Designing a minibinder against Clostridium sigma-70

The target is RNA polymerase factor sigma-70 from Clostridium, possibly a single domain of it.

Target sequence: MDFNYVEELVYKCRSGDKLSKEKLAQEFRPLIINISKRTFIDGYEIHDLHNECYKSLFKCLELYNLDKHRFVAYATNAIKNNMNDLIKGTY

Starting binder sequence: NLPDFGDLTEAQYAALVAKYPEVAKLSRDEVNALLSLLLDPDAGDIDDKHAEVDRVAEENGISEDALNQAMDEGIWFLVTNPGAQLNQ

The predicted pose of the binder on its target:
Amino acid sequence: MDFNYVEELVYKCRSGDKLSKEKLAQEFRPLIINISKRTFIDGYEIHDLHNECYKSLFKCLELYNLDKHRFVAYATNAIKNNMNDLIKGTY
Amino acid sequence: NLPDFGDLTEAQYAALVAKYPEVAKLSRDEVNALLSLLLDPDAGDIDDKHAEVDRVAEENGISEDALNQAMDEGIWFLVTNPGAQLNQ
Repeated sequence: MDFNYVEELVYKCRSGDKLSKEKLAQEFRPLIINISKRTFIDGYEIHDLHNECYKSLFKCLELYNLDKHRFVAYATNAIKNNMNDLIKGTY
Repeated sequence: NLPDFGDLTEAQYAALVAKYPEVAKLSRDEVNALLSLLLDPDAGDIDDKHAEVDRVAEENGISEDALNQAMDEGIWFLVTNPGAQLNQ
């Protein structure tokens, strides 16, 4: 993974570039699949978990600080936080 | 339940050091501690986690940019290498 390319895609996405958003989702697909396969939330199927991960990824585009953060760590943290919140909310 | 991605193996740590030579200033255990911090959803705010990585870089004479890039690489190794957890 070229992590400077990821930072470039994020920058372009925030400028409204639809192609860069599709490319970012493609680059993160292995990460999202692996988190989803290893997460269990009562009442959620694998497709639901994929959707939650992609929602979290795209929300990061709005919140990410280009000056303070690295996107892989930021997005992974956000996805795991969302999954954790869903786990707690299902009890 | 929430996934546990484990730690970098010796081979993965060596690969990380090969790409980011300054990482050798930290032991494998120290690298895995930072990765665990970044990956733990209960360990606080991401701003605080990035600040801790920066503090460790400063303390050990490592470029902040280099260490943060290495952490992204380590996260990617752990999360996207399903063989490390599923095939062992």

All structures here are computed models, so every effect on binding is a prediction rather than a measurement.

The first design carries the mutation I75F. In the binder's fifth helix, I75 rests against target residues V72, A73 and T76. Computed binding goes down sharply. The phenylalanine meets the same residues, but the binder's nearby D72 loses its contact with target V72 and its hydrogen bond to the backbone of target A73. The ring is probably too bulky for this spot and disturbs its neighbor. The starting binder remains the parent sequence.

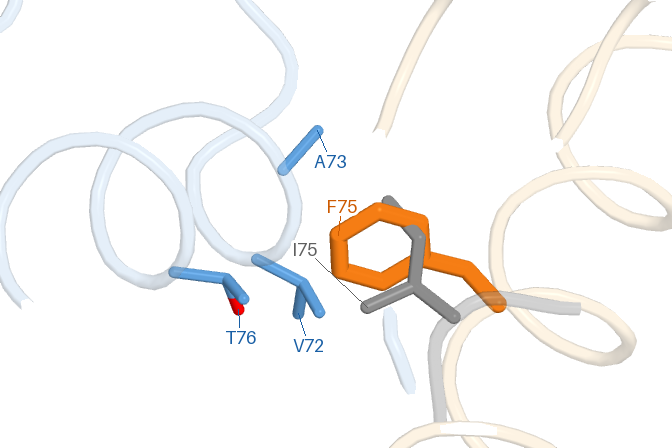
I75F beside target V72, A73 and T76, with the old side chain in gray, the new one in orange and target residues in blue. Only one of the repeated predictions is pictured each time, with dashes for its possible hydrogen bonds; the text counts only contacts that most of the models share.

The next mutation is H50F, in the binder's fourth helix, where the histidine lies against target H69. Predicted affinity increases. F50 now sits against target R70, A73 and Y74, while binder D54 and E64 gain salt bridges to target R70 and K68, respectively. A flat, nonpolar ring plausibly covers the alanine, the tyrosine and the arginine's hydrocarbon stem better than the smaller, polar histidine can. This design becomes the parent sequence.

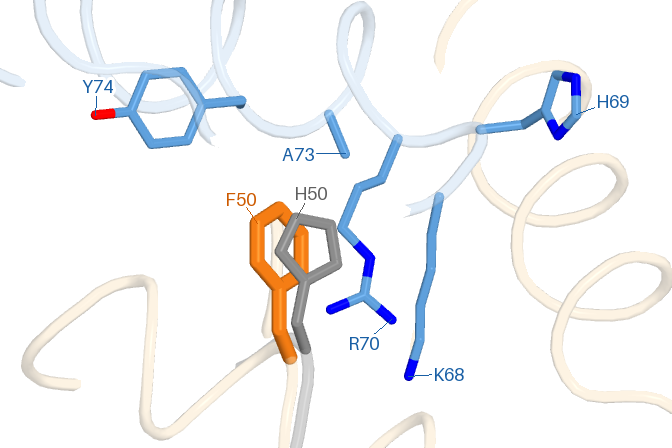
H50F with target K68, H69, R70, A73 and Y74.

L2V shortens a residue in the binder's N-terminal loop that touches target K80, M83, N84 and I87. The mutation is predicted to be neutral. Valine keeps all of these partners, although the backbone hydrogen bond between binder N1 and target F40 disappears. Either branched hydrophobic side chain seems adequate here, and the parent sequence keeps its leucine.

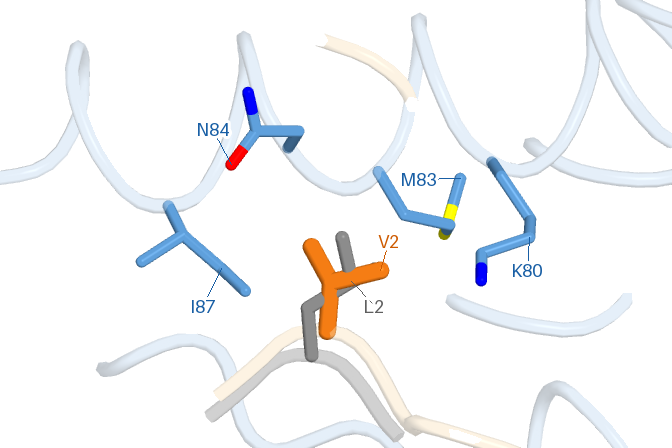
L2V with target K80, M83, N84 and I87.

D72F replaces an aspartate in the fifth helix that contacts target F3, R70 and V72 and hydrogen bonds to the backbone of target V72 and A73. It also lies near a like charge, target E7. The design underperforms in silico by a wide margin and is discarded. Phenylalanine touches target F3, R70 and A73 but cannot make those hydrogen bonds. Target V72 and A73 lie at the start of a helix, where backbone NH groups lack their usual partners. A carboxylate suits such a site, and that benefit apparently outweighs any repulsion from E7.

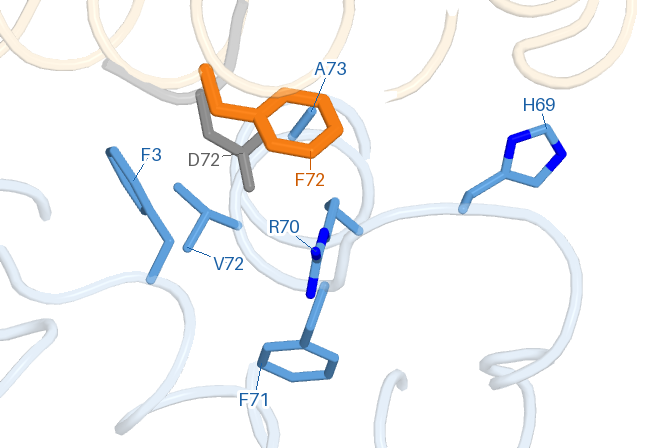
D72F with target F3, H69, R70, F71, V72 and A73.

One position along, E73D trims a binder glutamate that leans on target F3. Computed binding is essentially unchanged. Aspartate still reaches F3 and carries the same charge, so the extra length of glutamate appears unimportant. The parent sequence retains E73.

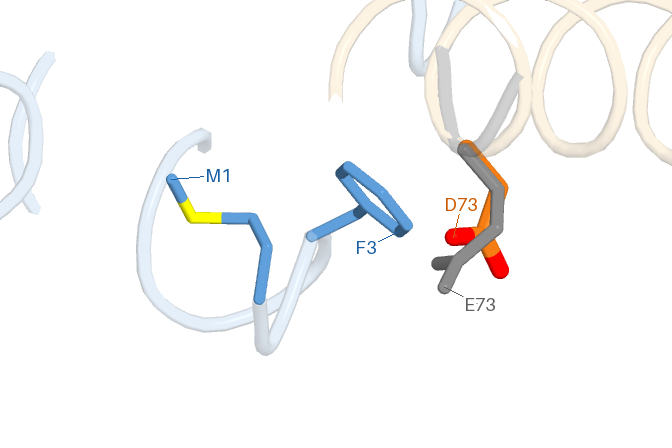
E73D with target M1 and F3.

A84D puts a charge in the binder's C-terminal loop, where the alanine has no lasting contact with the target. This is predicted to be harmless, with no clear gain. The aspartate does form a salt bridge with target R38, but an exposed ion pair on a loop may barely repay the cost of shedding water and restricting motion. The mutation is not kept.

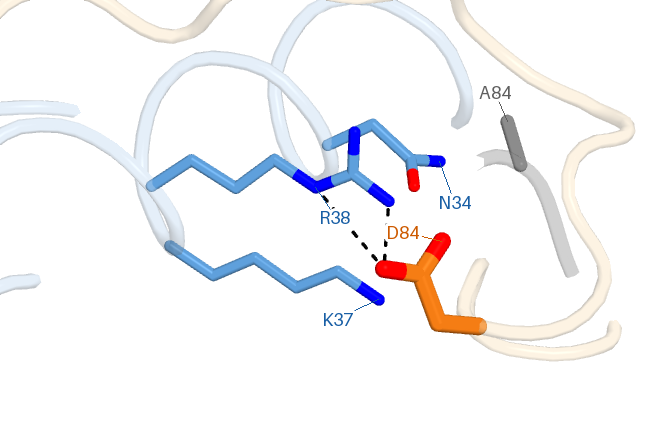
A84D with target N34, K37 and R38, the old binder superimposed on the new pose.

In the fourth helix, D54M removes an aspartate that forms salt bridges with target K68 and R70. Predicted affinity decreases. Methionine finds no stable partner, and the binder's N1, P3 and P41 also lose contacts, although a few others appear elsewhere. The likely cause is the loss of a negative charge facing a basic target loop. D54 stays.

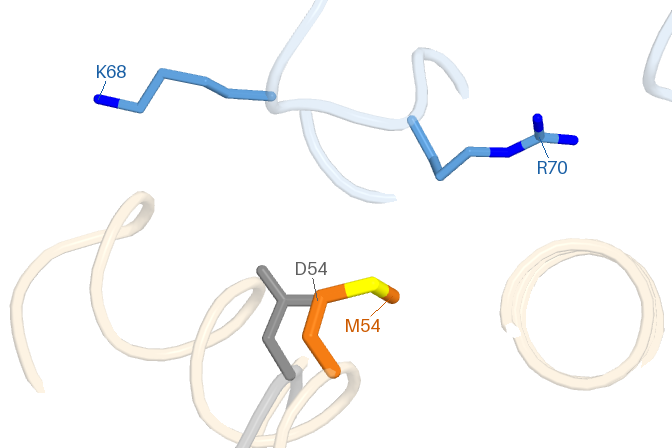
D54M with target K68 and R70.

P82A alters a proline in the C-terminal loop that only grazes target N34 and R38. The design performs about as well as the parent sequence in silico. Alanine makes no persistent contact, suggesting that neither the proline's rigidity nor its light touch on the target matters much. The mutation is set aside.

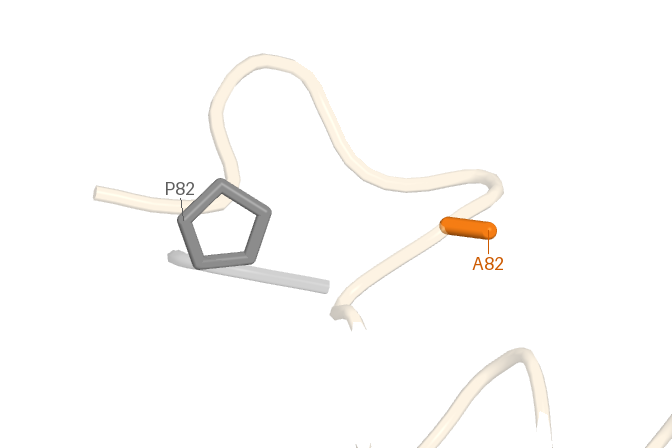
P82A, with the old binder overlaid on the new pose and no target residue near enough to draw.

Farther along that loop, L86D exchanges a leucine with no regular target contact for an acid. The predicted effect is neutral. Aspartate does not engage the target either, which probably explains the tolerance, even though binder E64, D72 and I75 give up some contacts in this model. The parent sequence is unchanged.

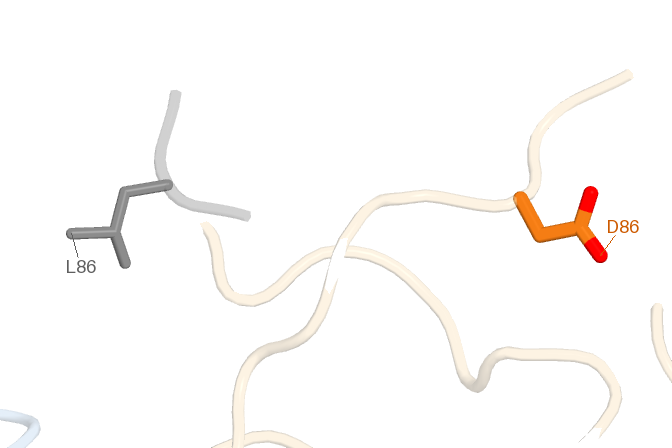
L86D, with the old binder aligned to the new pose and no target residue within drawing range.

N68E changes an asparagine in the binder's fifth helix that hydrogen bonds to target R70. It is predicted to be deleterious. The glutamate hydrogen bonds to target H69 and the backbone of R70, but binder F50 loses its contact with R70, and the salt bridges from binder D54 to R70 and from binder E64 to target K68 vanish. An acid can look attractive beside a basic loop, yet this longer side chain seems to upset the arrangement already there. The binder keeps N68.

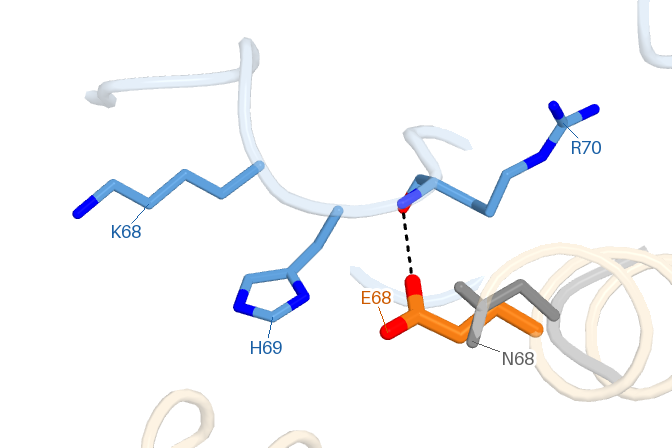
N68E with target K68, H69 and R70.

F50E returns to the binder phenylalanine lying against target R70, A73 and Y74. Computed binding goes down. Glutamate only brushes target K68, R70 and Y74, and forms no salt bridge despite the positive charges nearby. This position appears to need nonpolar surface more than charge, and F50 is retained.

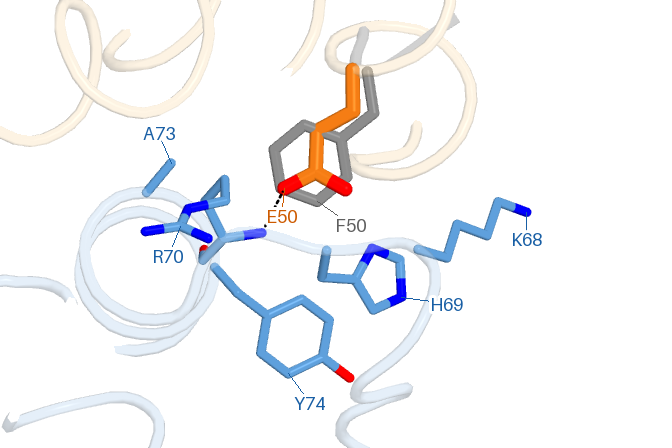
F50E with target K68, H69, R70, A73 and Y74.

I46W enlarges a residue in the fourth helix that nestles against target Y74 and N77. The mutation is predicted to be harmful. Tryptophan keeps both partners, adds target A73 and hydrogen bonds to target H69. However, binder F50 loses A73 and Y74, and binder D54 loses its salt bridge with target R70. The large ring probably competes with F50 for the same surface, so a residue can gain contacts at the expense of the interface as a whole. I46 is kept.

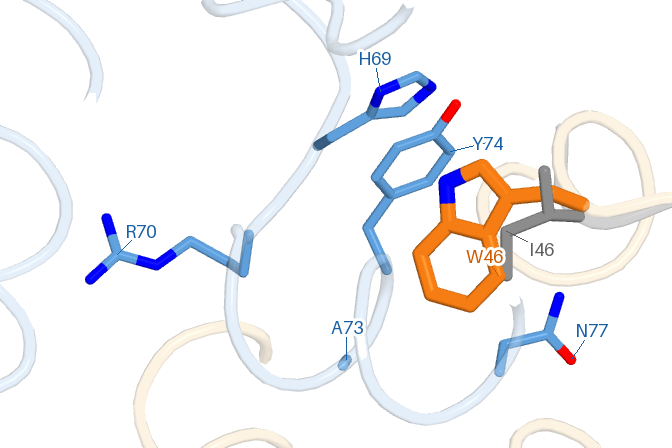
I46W with target H69, R70, A73, Y74 and N77.

E64L removes a glutamate in the fifth helix that pairs with target K68. Predicted affinity holds about steady. Leucine merely skims target K68 and R70, so this salt bridge seems dispensable, unlike the charge at binder position 54. The parent sequence continues with E64.

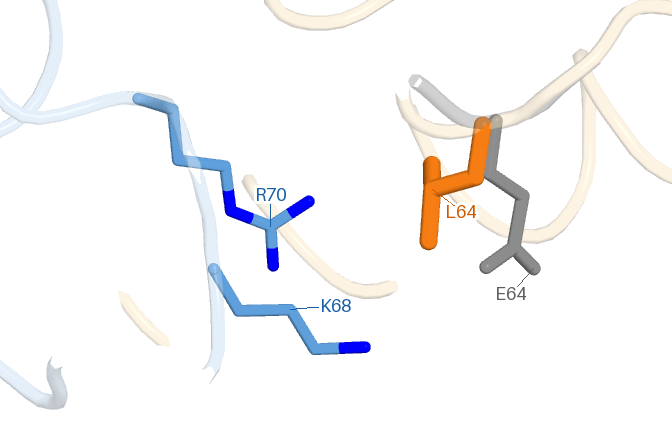
E64L with target K68 and R70.

F50M puts a flexible hydrophobic chain in place of the binder ring that contacts target R70, A73 and Y74. The design underperforms the parent sequence in silico and is dropped. Methionine keeps A73 and Y74 but touches target H69 instead of R70, and binder D72 and I75 loosen their hold on target V72. Since histidine, glutamate and methionine all fall short of phenylalanine, the site seems to favor a side chain that is both flat and nonpolar.

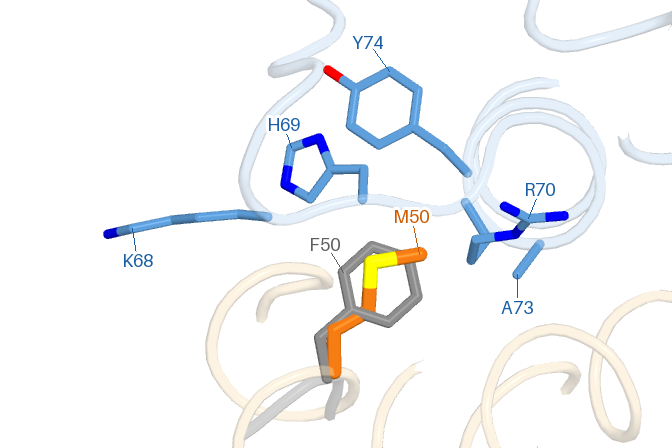
F50M with target K68, H69, R70, A73 and Y74.

Q69R lengthens a glutamine in the binder's fifth helix that rests on target H69. Computed binding goes up. Arginine preserves that contact and adds hydrogen bonds to target H69 and N4. Its reach and its hydrogen-bond donors probably let it link the target's loop to the target's first helix. The gain comes despite the loss of the salt bridge between binder E64 and target K68. This design, carrying H50F+Q69R, becomes the parent sequence.

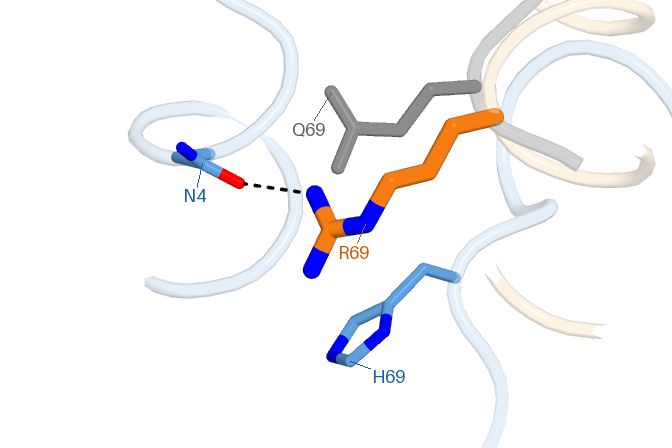
Q69R with target N4 and H69.

L38V shortens a leucine in the binder's third helix that makes only glancing contact with target A73 and N77. Predicted affinity decreases. Valine sits against A73 and its backbone hydrogen bonds to N77, but binder K49 loses its hydrogen bond to N77, and binder D65 loses one to target H69. The contacts give no clear explanation, though valine's poorer fit in helices may contribute. The mutation is not adopted.

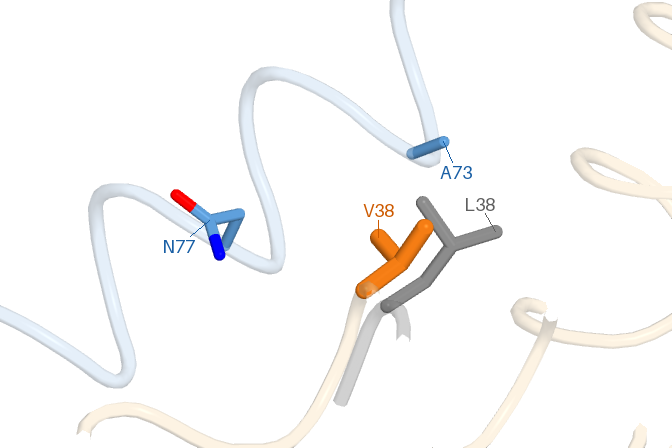
L38V with target A73 and N77.

The best design overall is H50F+Q69R. It outperforms the starting binder in silico by a large margin, and its interface is predicted with confidence.

Final binder sequence: NLPDFGDLTEAQYAALVAKYPEVAKLSRDEVNALLSLLLDPDAGDIDDKFAEVDRVAEENGISEDALNRAMDEGIWFLVTNPGAQLNQ

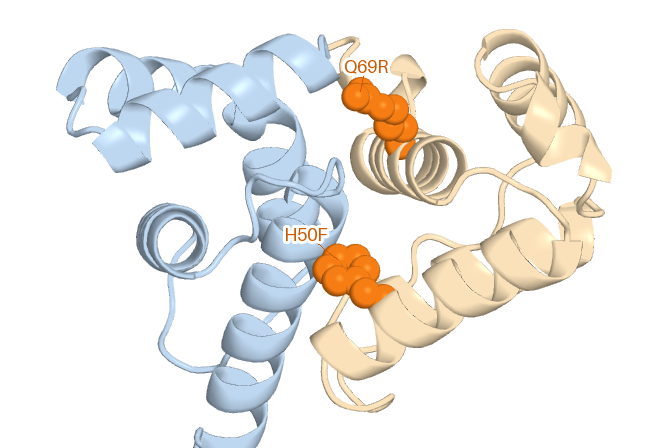
The final complex, with the target in pale blue, the binder in pale orange and the side chains that differ from the start as orange spheres.

The predictions favor a binder that fits closely around the target's K68 to R70 loop and the helix that follows. They prefer phenylalanine at binder position 50, against target R70, A73 and Y74, and arginine at position 69, reaching target N4 and H69. Binder position 72 calls for a small hydrogen-bond acceptor such as aspartate, facing the backbone of target F71 to A73. Target R70 is best served by an acid at binder position 54 and a neutral asparagine at position 68. Isoleucine suits binder positions 46 and 75, and leucine suits position 38.

The modeled interface also includes binder W76, V79 and T80 on the patch around target L31, and binder F5, P41 and D42 along the target's K80 to K88 stretch, although their individual importance is untested. Binder positions 2, 64, 73, 82, 84 and 86 tolerate the substitutions tried, with no predicted gain.

The predictions argue against large rings at binder positions 46 and 75, against trading the aspartates at 54 and 72 for hydrophobic residues, and against adding acids at 50 or 68 simply because the target is basic nearby. They tend to favor side chains that add contacts while leaving the key interactions of their neighbors intact.